# Nanobody variants against endoribonuclease YoeB

Target, endoribonuclease YoeB: MPKKKILFYSSGFEDYTYWQTNDKTVLKKINKLIKSIMIDGANEGIGKPEKLLGNYTGCYSRRITHEHRLVYKIEDDSICILQCRFHYKR

Starting nanobody (VHH), numbered sequentially along the chain: EVQLVESGGGLVQPGGSLTLSCAASGFTFSSYYMAWYRQAPGKKRELVAYIQTDGTPNYMKSVKGRFTISRDNAKNSVYLQMNSLRAEDTAVYYCAAIEILEDDFYWGQGTLVTVSS

This is the structural model for those sequences.
Amino acid sequence: MPKKKILFYSSGFEDYTYWQTNDKTVLKKINKLIKSIMIDGANEGIGKPEKLLGNYTGCYSRRITHEHRLVYKIEDDSICILQCRFHYKR
Amino acid sequence: EVQLVESGGGLVQPGGSLTLSCAASGFTFSSYYMAWYRQAPGKKRELVAYIQTDGTPNYMKSVKGRFTISRDNAKNSVYLQMNSLRAEDTAVYYCAAIEILEDDFYWGQGTLVTVSS
Repeated sequence: MPKKKILFYSSGFEDYTYWQTNDKTVLKKINKLIKSIMIDGANEGIGKPEKLLGNYTGCYSRRITHEHRLVYKIEDDSICILQCRFHYKR
Repeated sequence: EVQLVESGGGLVQPGGSLTLSCAASGFTFSSYYMAWYRQAPGKKRELVAYIQTDGTPNYMKSVKGRFTISRDNAKNSVYLQMNSLRAEDTAVYYCAAIEILEDDFYWGQGTLVTVSS
């Protein structure tokens, strides 16, 4: 099967590249979480995946650290990254 | 060896246009996100626009509607068409290559854009 694409909202891309230039340990954790999404699906795998509700219905989160969350959704053949820094707000 | 070589910078009047080009080599261009950043004197380098591997462009608010990013995977090149230039667009513009899921982030040497009458 073809590998799912990774797409970024602008907020997610700014967060991702922030980590690339500021803390590669955090970046490596984010990369492991994204790889787990690709292999295990949206709601299984590492990082304590959680289906989000309310204003984030259709999205999921995984833990990067205590302070930071990866927020994403799955669309057809894509994993869409909404953010990967700080906590999300409702 | 990875190389990113920017060109097309120069002096232009307010309201004018420039096209920046970035020629890439030393990596599989089609698997990288490409981006333009800029750095004005005394300021931090800031993201301007990026283009995903599938050609989807994205713009920061300060340039949306005025700048267009595009890529040509056959030529290993990314472009920034800059229209309606303003004095605040004066900066060194850097091409960047980002491989998602890897540590790889590469910069070019930069090309100076000066917007002045």

All structures and effects described here are a prediction model's expectations rather than measurements, and real binding may differ.

## Design 1: L101D

L101D, in CDR3, was expected to hurt badly, and the starting design was kept. The binder's Leu101 had rested against target Ile6, Asn31, Ile34 and Lys35, with a backbone hydrogen bond to target Tyr16. With aspartate, the complex could not be modelled reliably. A short, charged side chain probably pays heavily for shedding water in this partly hydrophobic site.

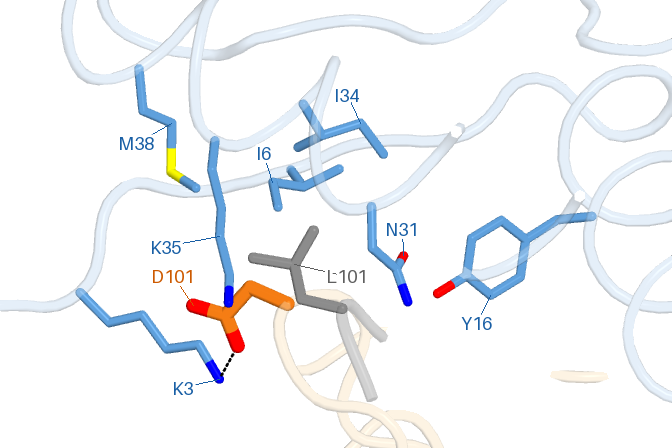
L101D, with the old side chain in gray, the new one in orange, and target residues including Ile6, Tyr16 and Ile34 in blue. In every panel, a dashed line is a polar contact in that particular model; the description keeps to bonds found in a majority of the models.

## Design 2: E99K

The CDR3 charge reversal E99K was expected to help, and this became the best design so far. Glu99 had only grazed target Tyr16, whereas Lys99 made a backbone hydrogen bond to target Gln20. Binder Leu47 and Ile98 gained contacts with target Glu14 and Thr17, respectively, while binder Asp103 lost its salt bridge to target Lys28. A backbone bond does not require lysine, so the benefit may have come from a small shift in how the loop sat.

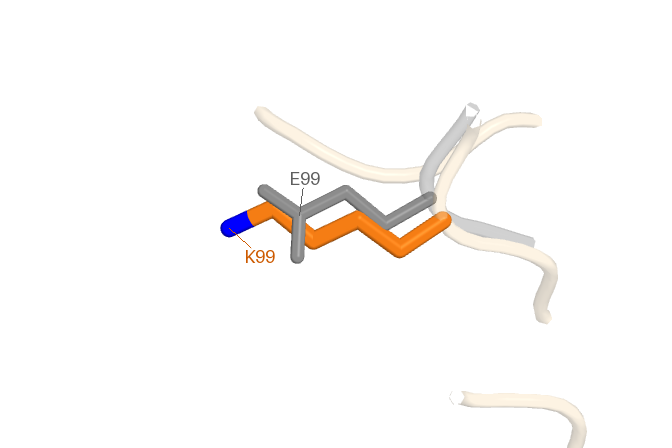
E99K, with no target residue near enough to be drawn.

## Design 3: L101G

Added to the E99K design, L101G was expected to hurt and was dropped. Glycine kept the backbone hydrogen bond to target Tyr16 and added one to target Asn31, but all of leucine's packing disappeared. Binder Leu47 also lost touch with target Glu14. The extra bond apparently could not replace a buried nonpolar side chain.

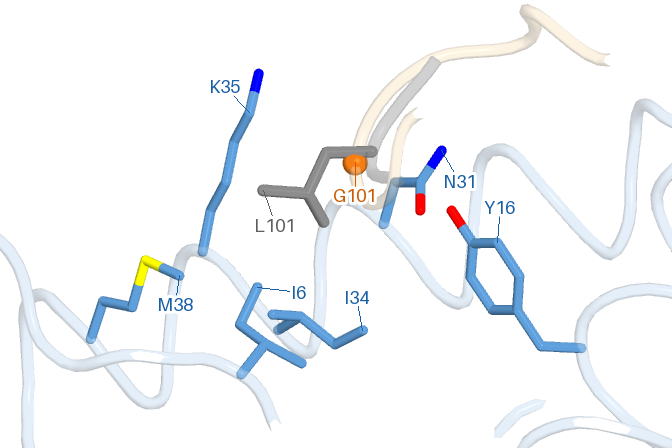
L101G beside target Ile6, Tyr16, Asn31, Ile34 and Lys35.

## Design 4: Y50N

In CDR2, Y50N was expected to hurt greatly and was not kept. Tyr50 had hydrogen-bonded to the target backbone at Phe8 and Tyr9 while lying against target Ser10 and Phe13. Asparagine retained only the Phe13 contact, probably because it is too short to reach where the tyrosine hydroxyl had. Binder Gln52 picked up a bond to the target's Phe8 backbone, but binder Ile98 and Phe105 lost their respective contacts with target Thr17 and Thr21.

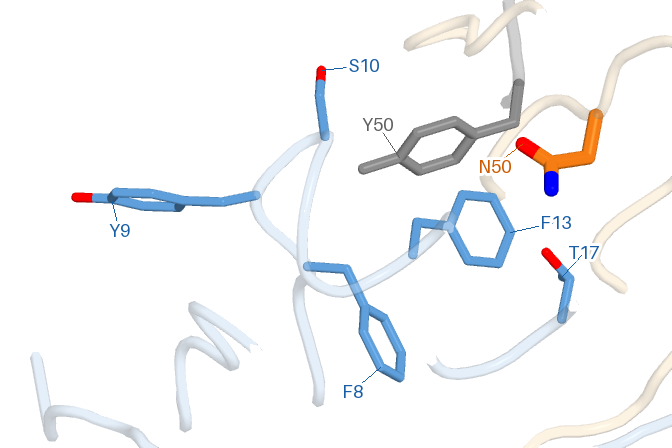
Y50N with target Phe8, Tyr9, Ser10, Phe13 and Thr17.

## Design 5: Y50I

Y50I was expected to hurt severely, leaving E99K as the best design so far. No dependable binding arrangement emerged. Isoleucine is hydrophobic, but it has neither a flat ring to set against target Phe13 nor a hydroxyl to offer the target backbone. Nonpolar character alone seemed insufficient here.

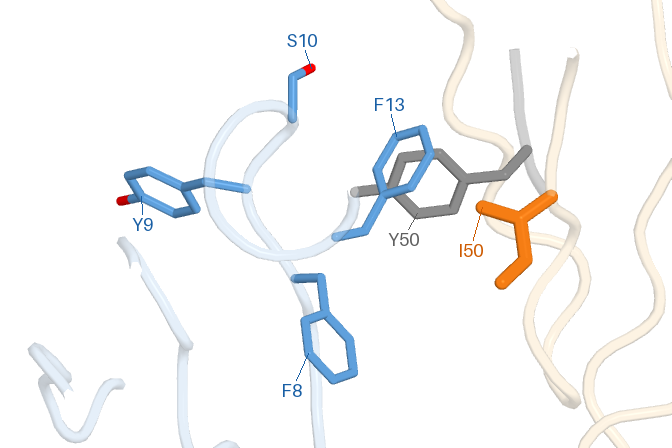
Y50I near target Phe8, Tyr9, Ser10 and Phe13.

## Design 6: L101A

L101A was expected to hurt and was set aside. Alanine preserved the backbone bond to target Tyr16, but of leucine's four packing partners it reached only Ile34. Elsewhere, binder Glu102 gained a backbone bond to target Asn31 and a salt bridge to target Lys35, and binder Tyr37 met target Thr17. Binder Leu47, Tyr50 and Ile98 all gave up contacts. As with glycine, new polar interactions did not appear to make up for an underfilled site.

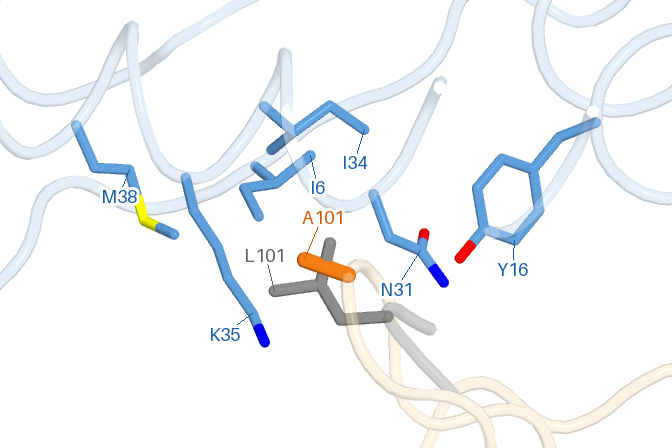
L101A among target Ile6, Tyr16, Asn31, Ile34 and Lys35.

## Design 7: Q52T, N58S and D103Q

Together, Q52T and N58S in CDR2 and D103Q in CDR3 were expected to help greatly, and all three joined E99K in the best design so far. Binder position 52 only skimmed target Ile6 and Leu7, both before and after. Position 58 stayed similarly peripheral, with serine brushing target Ser10 as well as Phe8. Gln103 lay against target Lys24 and Lys28, where aspartate had met only Lys24.

The surrounding contacts also shifted. Binder Ala35 reached target Phe13, and binder Leu47 gained contact with target Ser10 and a backbone bond to target Glu14. Binder Tyr33 parted from target Phe13, and binder Tyr50 from target Tyr9 and Ser10. The nanobody may have settled into a better overall fit, but no single mutation could be credited.

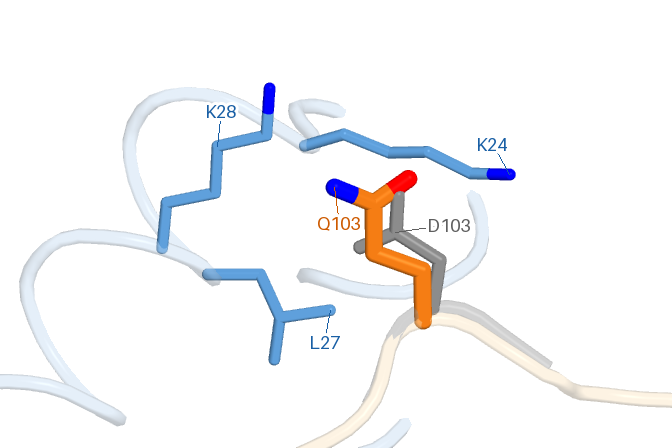
D103Q alongside target Lys24, Leu27 and Lys28.

## Design 8: I100E

I100E, in CDR3, was expected to hurt sharply and was discarded. Ile100 had nestled against target Ile6, Phe8 and Tyr16, and the glutamate variant could not be placed with confidence. These aliphatic and aromatic partners offer no positive charge to balance a carboxylate, which likely made its burial costly.

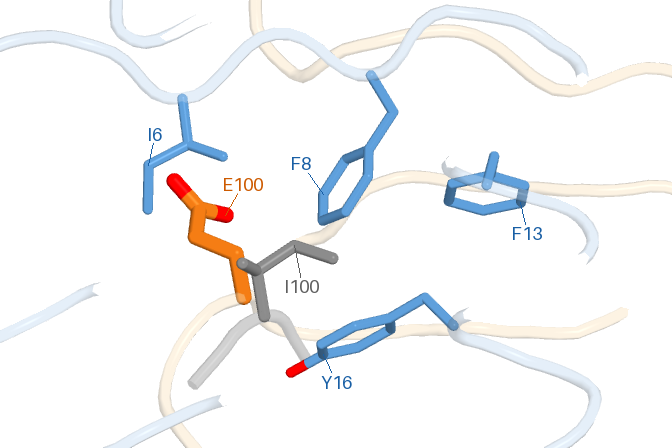
I100E facing target Ile6, Phe8, Phe13 and Tyr16.

## Design 9: L101N

The best design so far stayed in place after L101N, which was expected to hurt a great deal. Asparagine held the backbone bond to target Tyr16 but lost the packing against target Ile6, Asn31, Ile34 and Lys35. New backbone bonds from binder Lys99 and Glu102 to target Gln20 did not compensate. Asparagine is roughly leucine's shape, so its polarity was the likelier problem.

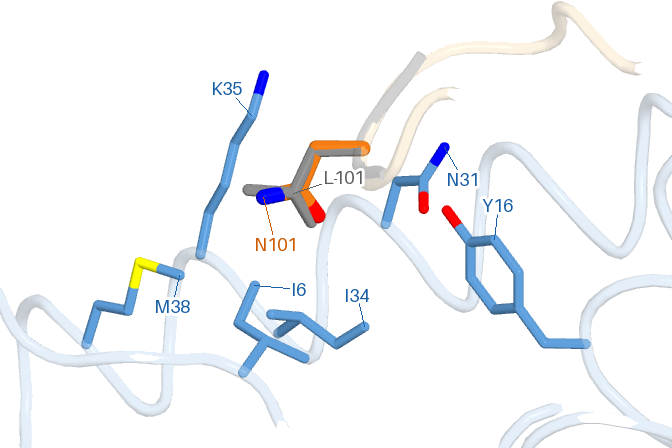
L101N with target Ile6, Tyr16, Asn31, Ile34 and Lys35.

## Design 10: Y33I

The CDR1 mutation Y33I was expected to hurt badly and went no further. Tyr33 had hydrogen-bonded to the backbone of target Ile6 and leaned on target Phe8. With isoleucine, the prediction gave no trustworthy complex. As at binder position 50, the site probably favored an aromatic ring tipped with a hydroxyl, although this mutation could not separate the two features.

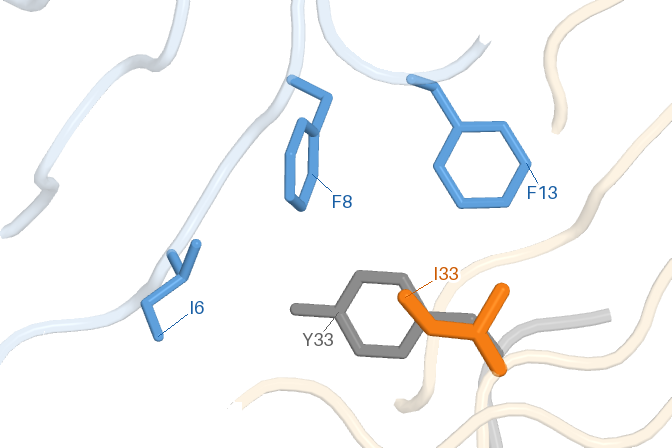
Y33I next to target Ile6, Phe8 and Phe13.

## Design 11: L101F

L101F was expected to make little difference, so leucine stayed. Phenylalanine covered the same target residues, Ile6, Asn31, Ile34 and Lys35, kept the backbone bond to target Tyr16 and added one to Asn31. Binder Lys99 and Glu102 gained backbone bonds to target Gln20, while binder Ile100 lost contact with target Ile6. The site seemed to accept a larger hydrophobic group without rewarding the extra bulk.

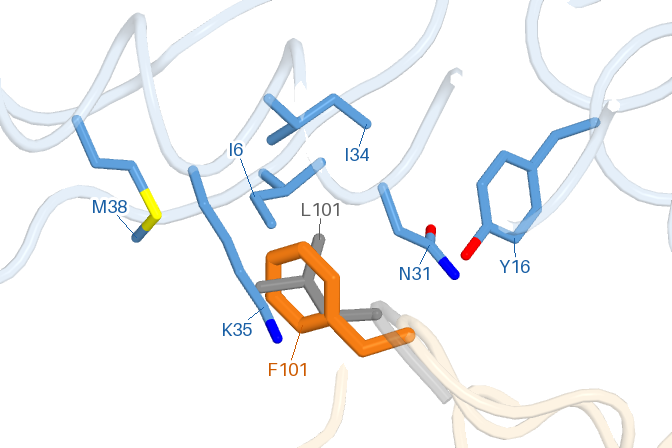
L101F amid target Ile6, Tyr16, Asn31, Ile34 and Lys35.

## Design 12: Y50D

Y50D was expected to hurt severely and was not carried forward. In the best design so far, Tyr50 had bonded to the backbone of target Phe8 and pressed against target Phe8 and Phe13. The aspartate variant's position on the target was too uncertain to read contacts from. Losing the ring's reach and bringing a charge near two phenylalanines plausibly both contributed.

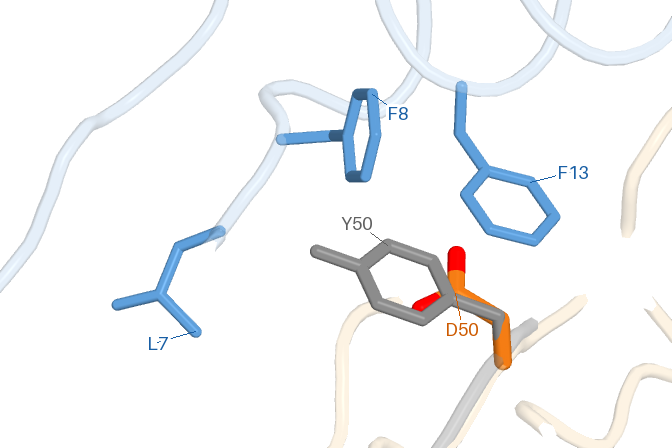
Y50D laid onto the earlier design's pose, with target Leu7, Phe8 and Phe13.

## Design 13: A35Y

Enlarging a CDR1 side chain through A35Y was expected to hurt greatly, so alanine remained. The methyl group of Ala35 had sat against target Phe13, and the tyrosine variant yielded no convincing complex. There was probably too little room for a ring where a methyl already touched the target.

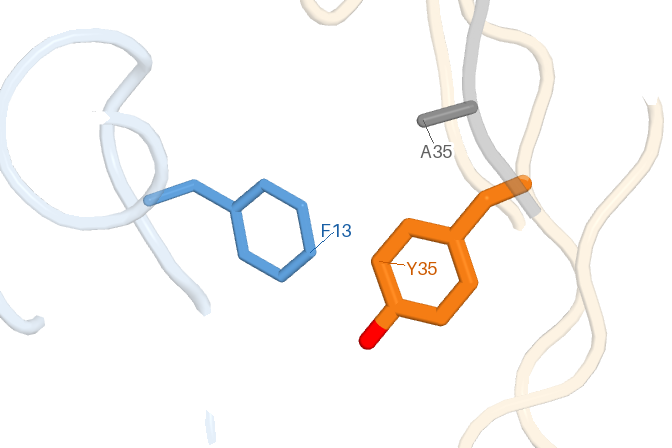
A35Y beside target Phe13.

## Design 14: F105G

F105G, in CDR3, was expected to help and was carried into the best design so far. Phe105 had covered target Thr17, Gln20 and Thr21, whereas glycine scarcely reached Gln20. Binder Tyr33 and Tyr37, however, gained packing against target Phe13, as did binder Ile98 against target Tyr16. Binder Tyr59 lost a backbone bond to target Ser10. Removing the ring may have let these other side chains settle closer to the target helix, outweighing the ring's own contacts.

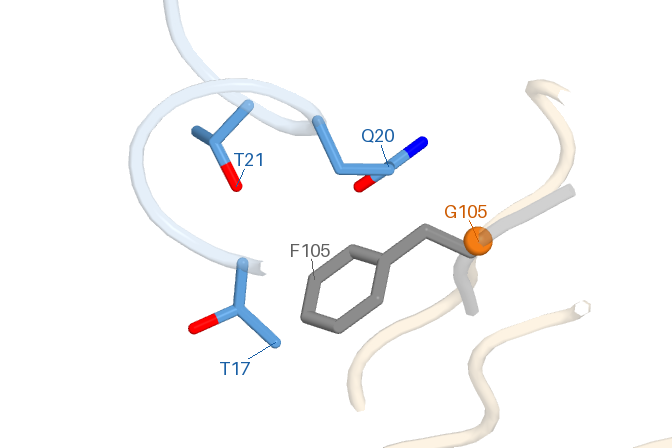
F105G opposite target Thr17, Gln20 and Thr21.

## Design 15: A35D

Made in the design carrying Gly105, A35D was expected to hurt heavily and was dropped. Where Ala35 had touched target Phe13, aspartate left no reliable interface to inspect. Several nonpolar and aromatic binder side chains surrounded that phenylalanine, so a carboxylate there would probably have been cut off from water.

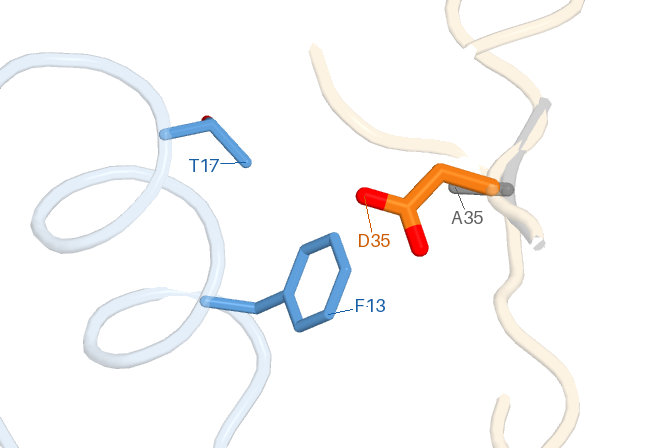
A35D laid onto the earlier design's pose, with target Phe13 and Thr17.

## Design 16: A35Y

A35Y, this time in the presence of Gly105, was again expected to hurt badly, and the best design so far stood. Replacing the small contact between binder Ala35 and target Phe13 once more left the binding arrangement unresolved. Any space freed at binder position 105 apparently did not accommodate a tyrosine here.

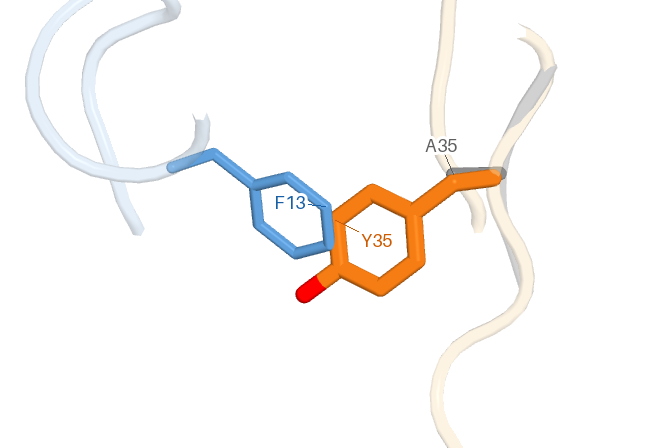
A35Y laid onto the earlier design's pose, with target Phe13.

## The best design and what the predictions favor

Design 14 was the best overall and was expected to be far better than the start. It carried Q52T, N58S, E99K, D103Q and F105G, and its interface was predicted with confidence.

Final sequence: EVQLVESGGGLVQPGGSLTLSCAASGFTFSSYYMAWYRQAPGKKRELVAYITTDGTPSYMKSVKGRFTISRDNAKNSVYLQMNSLRAEDTAVYYCAAIKILEQDGYWGQGTLVTVSS

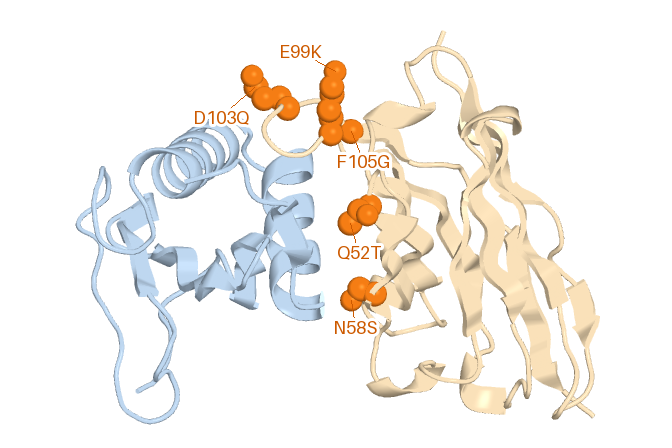
The whole final complex, with the target in pale blue, the binder in pale orange and the side chains that differ from the start as orange spheres.

Against YoeB, the predictions favored a binder that covered the hydrophobic surface of target Ile6, Phe8, Phe13, Tyr16 and Ile34 while hydrogen-bonding to the backbone of the target strand. Tyrosines at binder positions 33 and 50 did both jobs. In CDR3, the preference was for nonpolar isoleucine at 100 and a large hydrophobic residue, leucine or phenylalanine, at 101. Small alanine suited position 35, where it joined binder Tyr33, Tyr37, Leu47, Tyr50 and Ile98 around target Phe13.

Around this core, the predictions favored binder Lys99, Gly105 and, as a group, Thr52, Ser58 and Gln103. Binder Asp54 and Thr56 made polar contacts with target Lys5, though neither was varied. The changes to avoid, by these predictions, were acidic residues at binder positions 35, 50, 100 and 101, small or polar residues at 101, shorter nonaromatic residues at 33 and 50, and bulk at 35.